Q: Which surface of the target, a DUF448 domain-containing protein from a Clostridiales bacterium, does this nanobody cover?
Target sequence: MRKIKNTRKCKGCFQSILKTKENIQENKYIQLVIDKNIKDDNRIVISEKLDIQGMGRTIYLCRKEECIKNAIKKRTIERYYNISLTEEEKEKLKTYAKK
Starting nanobody: DVQLVESGGGLVQPGGSLRLSCAYSGSISDDSLRDWYRQAPGKERELVAGIIIEADIPADSTNYADSVKGRFTISRDSAKNTVYLQMNSLKPEDTAVYYCNAFAGRGGTLKDYWGQGTQVTVSS

Predicted structure:
Amino acid sequence: MRKIKNTRKCKGCFQSILKTKENIQENKYIQLVIDKNIKDDNRIVISEKLDIQGMGRTIYLCRKEECIKNAIKKRTIERYYNISLTEEEKEKLKTYAKK
Amino acid sequence: DVQLVESGGGLVQPGGSLRLSCAYSGSISDDSLRDWYRQAPGKERELVAGIIIEADIPADSTNYADSVKGRFTISRDSAKNTVYLQMNSLKPEDTAVYYCNAFAGRGGTLKDYWGQGTQVTVSS
């Protein structure tokens, strides 16, 4: 029996992310999307449960400091959604890094 | 081991065109960012154009700095391991050293690989 693929790629390191109950409980990842209808910094919708649906294409990131820093440094979110992140939004993303 | 080599820079009049090439050699991951940056004297290096390459997706995602949209086009030829920057309607403010960059995996770790740069000068 073939199951629906439960794998995504981190946009900070390109390694595979398995959307398993264990990985979600261990809070290793975030999923995010930009709601273009919102003009302030609440436009970044983030889920630690990886459960965003119905908002178009989403981005996954490992909560490793390196992955979040790489995504900000390389402007991966900005390129993906064709937006500019404010310094406040960048700092918000950094708060999701686990040490 | 991984080398990026730029070519195609030079001196051109305003309104002219240049095509930059970035050939890479060596082994890097199929998933990568392939970018052109530029740095003018006294300014910070800035992203000009980029490609997000995802091995499982047939179409590349491209992006551009606002200052070059509509004038510059980034593309690649995977068979030649080459990324191009077509620069049209060049302006004096486009004068800079242009660098190609790959952000890609090697041995399980993502790294930046930089070319040595090619000078583009737009002057009368």

A: A positively charged patch spanning loop residues Lys9, Lys11, Cys13 and Phe14 and a helical region carrying Asn70, Lys74 and Arg79. Numbering is sequential along each chain, with no antibody scheme. All structures and binding changes here are computed, not measured.

Q: The starting nanobody is the baseline. What does p.Phe103Trp, in CDR3, do?

A: It is predicted to be neutral. The larger ring rests against target Asn70 and Lys74 just as phenylalanine does, while binder Asp112 loses its salt bridge to target Lys73. Phe103 stays.

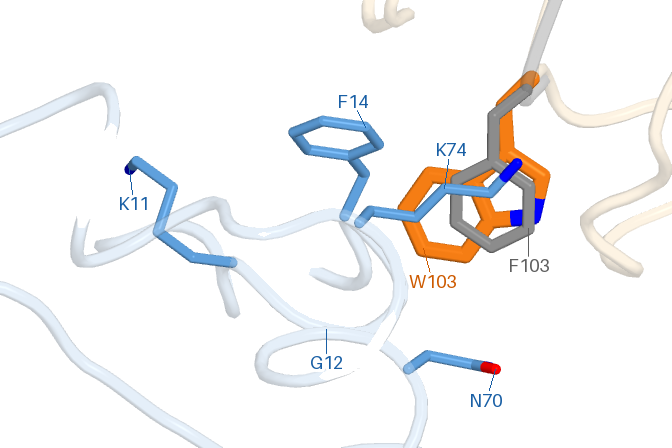
The p.Phe103Trp site near target Asn70 and Lys74, with the old side chain gray, the new one orange and target residues blue. Throughout, dashed lines are the polar contacts of just the one model drawn; the text follows the consensus of the predictions, so the two can differ.

Q: And p.Leu110Met, in the same loop?

A: Predicted affinity is higher, making this the baseline. Both side chains touch target Cys13 and Phe14, so the contacts alone don't explain the gain. Flexible, unbranched methionine may fit that nonpolar spot more closely.

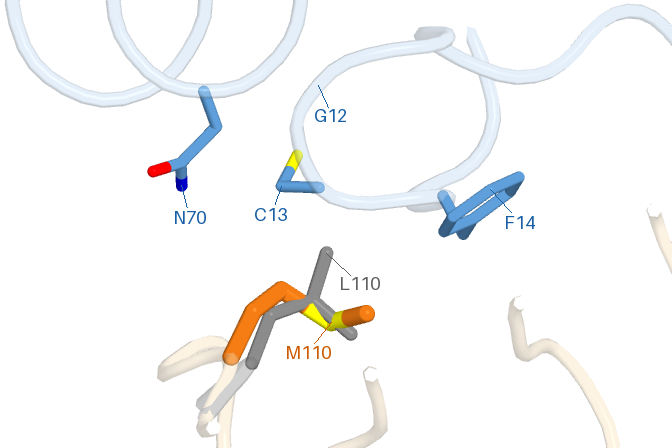
The p.Leu110Met site with target Cys13 and Phe14.

Q: What about p.Phe103Trp with Met110 in place?

A: Predicted binding is essentially unchanged. Tryptophan now reaches target Phe14 as well as Asn70 and Lys74, but binder Asn101 loses a hydrogen bond to Lys74, and binder Asp112 its bridge to target Lys73. These changes may cancel, and the baseline stands.

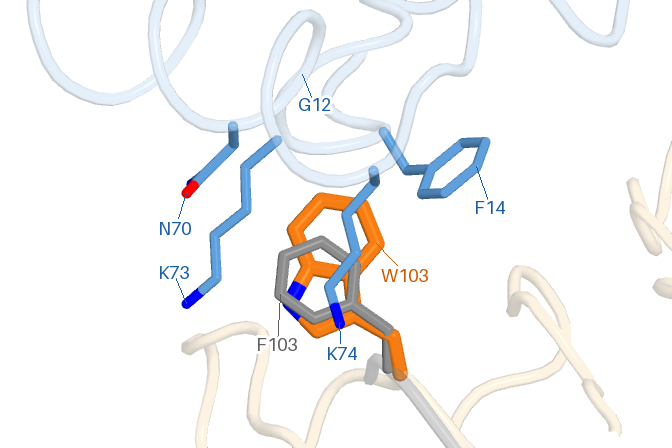
The p.Phe103Trp site with target Phe14, Asn70, Lys73 and Lys74.

Q: How does p.Ile52Met/p.Ile57Glu, in CDR2, fare?

A: The pair is predicted to improve binding and is carried forward. Ile52 only grazes target Phe14 and Tyr80, whereas methionine lies against both, plus Thr76 and Arg79. Ile57 has no lasting contact, whereas glutamate forms salt bridges with target Lys11 and Arg57 and leans on Tyr80. Added reach and complementary charge are both plausible causes, which this round cannot separate.

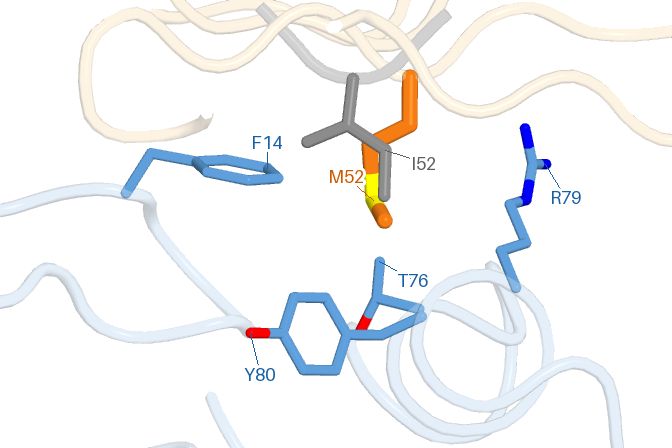
The p.Ile52Met site with target Phe14, Thr76, Arg79 and Tyr80.

Q: What comes of p.Leu33Tyr/p.Pro58Leu, in CDR1 and CDR2?

A: Predicted affinity is about the same, so neither is kept. Leu33 sits against target Lys74, Thr76 and Arg79. Tyrosine contacts Phe14, Lys74 and Arg79 and hydrogen-bonds to Thr76 and the Lys11 backbone. However, binder Met52 leaves Thr76 and binder Glu54 leaves Phe14, perhaps offsetting those gains. Neither residue at binder position 58 holds a contact.

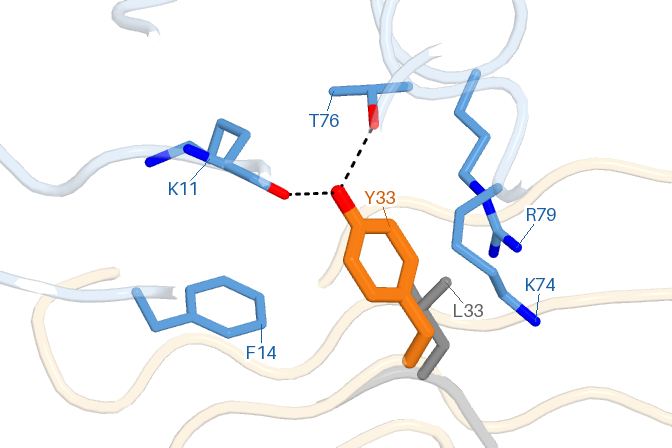
The p.Leu33Tyr site with target Lys11, Phe14, Lys74, Thr76 and Arg79.

Q: And p.Leu33Phe alone?

A: It is predicted to bind much more weakly and is dropped. The ring touches target Phe14, Lys74 and Arg79 but gives up leucine's contact with Thr76. Binder Met52 also loses Thr76, and binder Asn63 its hydrogen bond to Arg79. A ring may crowd this spot, with tyrosine compensating through its hydroxyl, although that variant also carried a second mutation.

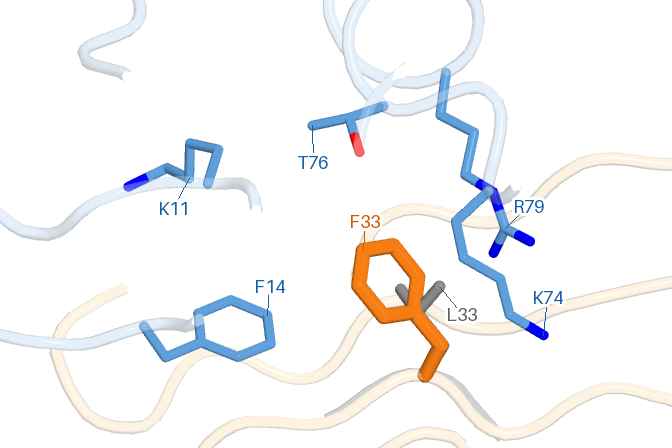
The p.Leu33Phe site with target Phe14, Lys74, Thr76 and Arg79.

Q: What does p.Leu33Ile do?

A: Predicted affinity is much higher, and this becomes the baseline. Isoleucine keeps target Lys74 and exchanges Thr76 and Arg79 for Phe14. Elsewhere, binder Met52 reaches target Lys11, and binder Asp56 gains a salt bridge to target Arg8. Isoleucine is leucine's size but branches nearer the backbone, a shape that may let CDR2 settle better.

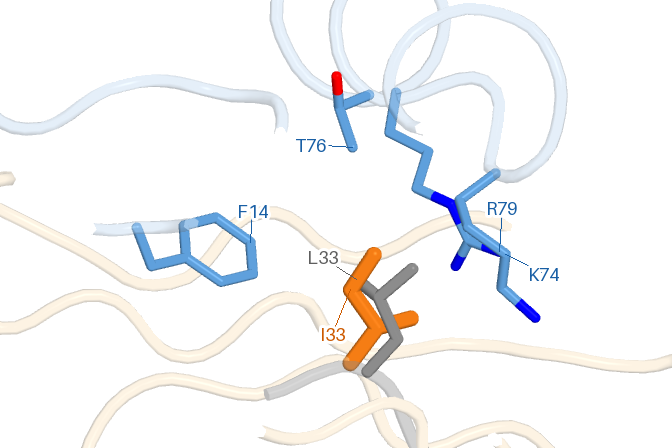
The p.Leu33Ile site with target Phe14, Lys74, Thr76 and Arg79.

Q: What about p.Ile33His/p.Gly50Ser, in CDR1 and CDR2?

A: This is predicted to be strongly deleterious, and the baseline stays. The variant cannot be placed reliably on the target, so its contacts are unknown. A polar ring replaces the isoleucine beside target Phe14 and Lys74, and a side chain appears where glycine skims target Arg79. Either could be responsible.

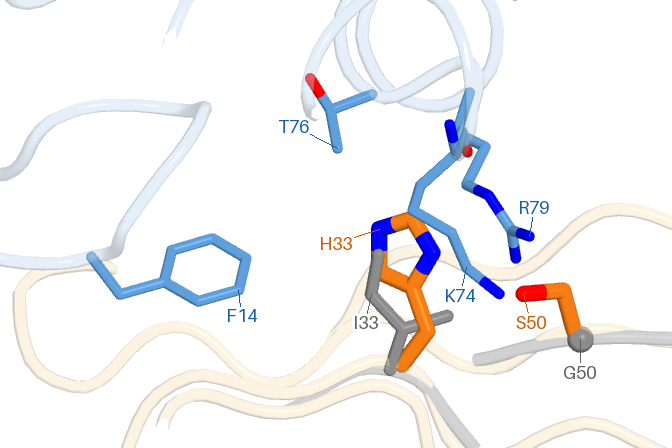
The p.Ile33His/p.Gly50Ser variant laid onto the earlier design's pose, with target Phe14, Lys74, Thr76 and Arg79.

Q: And p.Ile28Thr/p.Asp112Glu, in CDR1 and CDR3?

A: The combination is predicted to be neutral and is not kept. Binder position 28 makes no stable contact either way. The longer glutamate bridges to target Lys73 as well as aspartate's partner Lys74, while binder Met52 slips off target Phe14. An extra salt bridge need not bring a net gain.

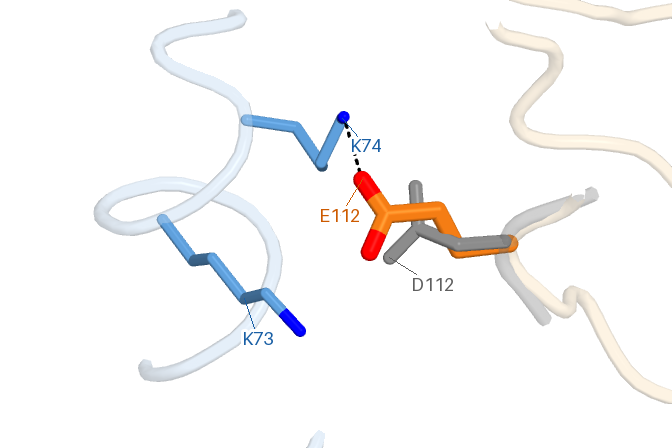
The p.Asp112Glu site with target Lys73 and Lys74.

Q: How does p.Pro58Glu, in CDR2, turn out?

A: It is predicted to impair binding, so proline stays. In this baseline proline rests against target Arg57, while glutamate finds no steady partner despite the basic surface. Binder Asp56 also loses its bridge to target Arg8 and its hydrogen bond to the Lys9 backbone. Proline may support this loop arrangement, as it had no contact to lose when leucine replaced it earlier.

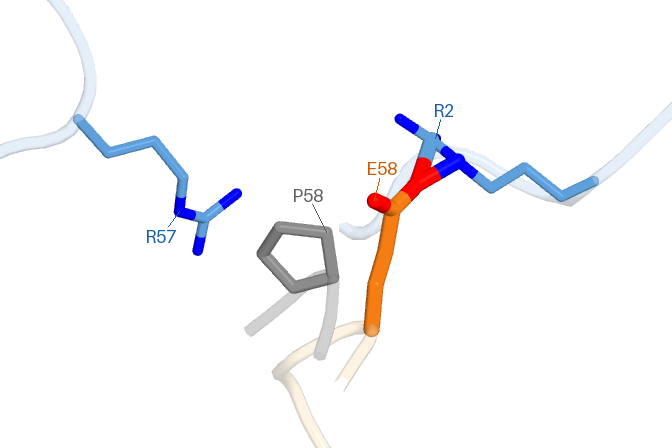
The p.Pro58Glu site with target Arg2 and Arg57.

Q: What happens with p.Met52Ile/p.Glu57Val?

A: Predicted affinity is lower, and both are discarded. Isoleucine retains target Phe14 and Arg79 but misses methionine's other partners, Lys11, Thr76 and Tyr80. Valine replaces none of glutamate's salt bridges to target Arg8, Lys11 and Arg57, nor its hydrogen bond to Tyr80. This round cannot apportion the loss.

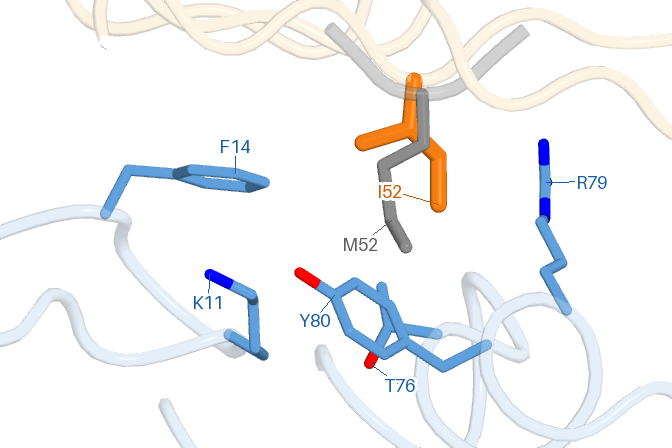
The p.Met52Ile site with target Lys11, Phe14, Thr76, Arg79 and Tyr80.

Q: And p.Met52Ile by itself?

A: It too is predicted to bind more weakly, so Met52 remains. Contact again shrinks to target Phe14 and Arg79, while binder Glu54 stops lying against target Lys11 and binder Asp56 lets go of target Arg8. Methionine's length appears useful in its own right, spanning the target's loop and helix.

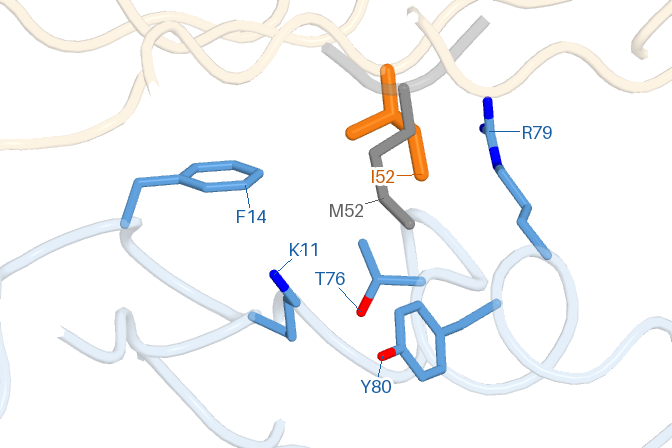
The lone p.Met52Ile mutation with target Lys11, Phe14, Thr76, Arg79 and Tyr80.

Q: What does p.Asp35Asn, in CDR1, do?

A: Predicted affinity is far lower, and aspartate is retained. Its salt bridge to target Arg79 dwindles to a glancing contact with asparagine. The nanobody shifts, and its Ile33 and Met52 both leave target Phe14. Since the two side chains are similar in size, the negative charge probably anchors the pose.

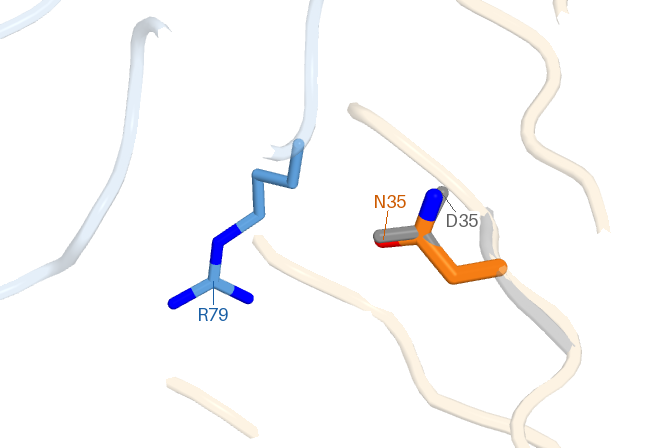
The p.Asp35Asn site with target Arg79, the old binder laid onto the new pose.

Q: What about p.Gly50Ala/p.Ala55Arg, both in CDR2?

A: The pair is predicted to impair binding severely and is set aside. No trustworthy pose emerges. In the baseline, Gly50 brushes target Arg79 and Ala55 brushes target Lys9. Alanine may crowd the former, or arginine may repel the latter, but neither mutation is tested alone.

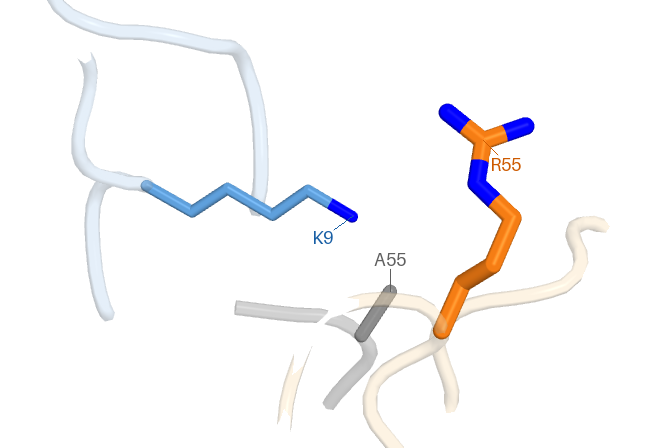
The p.Ala55Arg site with target Lys9.

Q: And p.Glu57Val on its own?

A: It is predicted to be deleterious, leaving the baseline unchanged. Valine makes no lasting contact where glutamate engages target Arg8, Lys11, Arg57 and Tyr80. Binder Asp31 and Met52 also lose packing against target Lys9 and Lys11, respectively. A short nonpolar side chain seems poorly suited to this basic cluster.

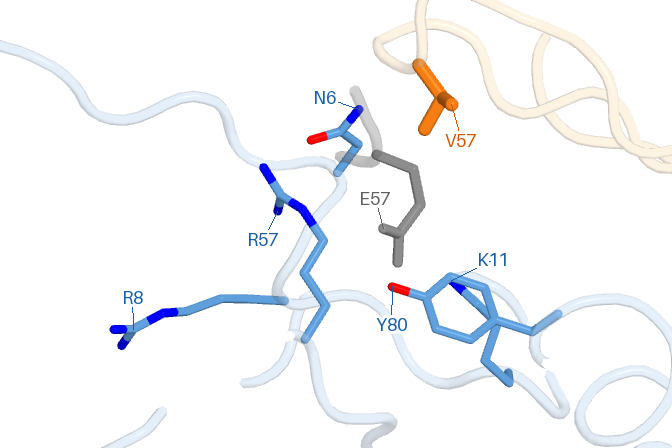
The p.Glu57Val site with target Arg8, Lys11, Arg57 and Tyr80.

Q: How does p.Glu54Asp/p.Phe103Trp, in CDR2 and CDR3, fare?

A: This variant is predicted to bind more tightly and becomes the baseline. The shorter aspartate keeps the salt bridge to target Lys11 and contact with Phe14, while its packing moves from Lys11 to Lys9. Tryptophan adds target Phe14 to Asn70 and Lys74. Binder Asp56 trades its bridge to target Arg8 for a hydrogen bond to Thr7. Tryptophan's earlier neutral predictions hint at a role for Asp54, but those came in other backgrounds, so the credit stays with the pair.

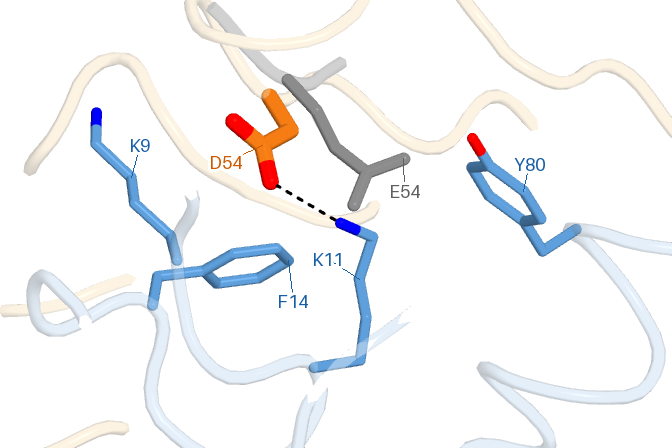
The p.Glu54Asp site with target Lys9, Lys11 and Phe14.

Q: What does p.Glu57Tyr do?

A: Predicted affinity is much lower, so glutamate stays. Tyrosine contacts target Lys11, Arg57 and Tyr80 and hydrogen-bonds to the Thr58 backbone, but forfeits the salt bridges to Arg8, Lys11 and Arg57 and the hydrogen bonds to Arg2 and Tyr80. Together with valine, this suggests that the site needs charge, and that filling it is not enough.

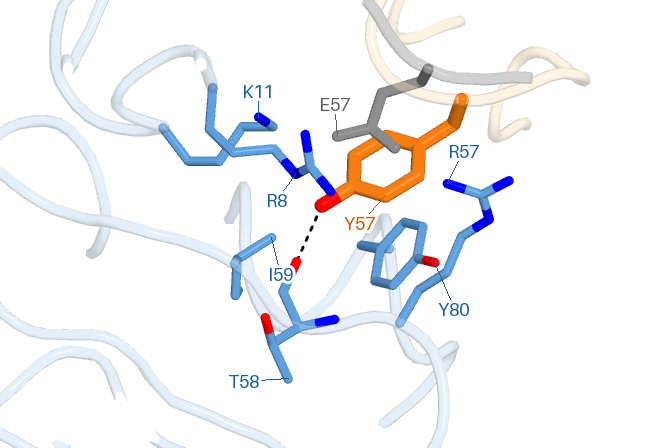
The p.Glu57Tyr site with target Arg8, Lys11, Arg57, Thr58 and Tyr80.

Q: Which design is best overall?

A: The one carrying p.Leu33Ile/p.Ile52Met/p.Glu54Asp/p.Ile57Glu/p.Phe103Trp/p.Leu110Met. Its predicted affinity is far higher than the starting nanobody's, and its interface is modelled with confidence.
Final nanobody: DVQLVESGGGLVQPGGSLRLSCAYSGSISDDSIRDWYRQAPGKERELVAGIMIDADEPADSTNYADSVKGRFTISRDSAKNTVYLQMNSLKPEDTAVYYCNAWAGRGGTMKDYWGQGTQVTVSS

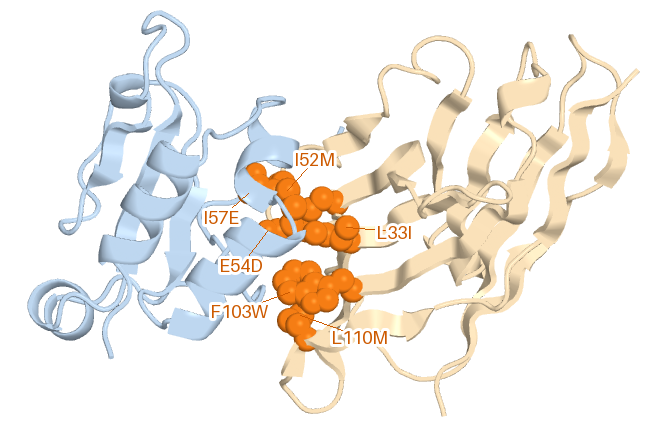
The final complex, with the target pale blue, the binder pale orange and side chains that differ from the start as orange spheres.

Q: What does this target want from a binder?

A: The predictions favor well-placed acids around a closely fitted nonpolar center. The best-supported acids are binder Asp35, facing target Arg79, and binder Glu57, among target Arg8, Lys11 and Arg57. Binder Asp31, Asp54, Asp60 and Asp112 add salt bridges to target Lys9, Lys11, Arg2 and Lys74, respectively.

For the center, they favor compact isoleucine at binder position 33, long methionine at 52 reaching from target Phe14 to Tyr80, and methionine at 110 against target Cys13 and Phe14. Either aromatic tried at binder position 103 fits beside target Asn70 and Lys74.

They argue against removing the charge at binder position 35 or 57, phenylalanine at 33, isoleucine at 52 and glutamate in place of Pro58. Enlarging binder Gly50 or putting arginine at 55 also looks risky, though that evidence comes only from paired mutations.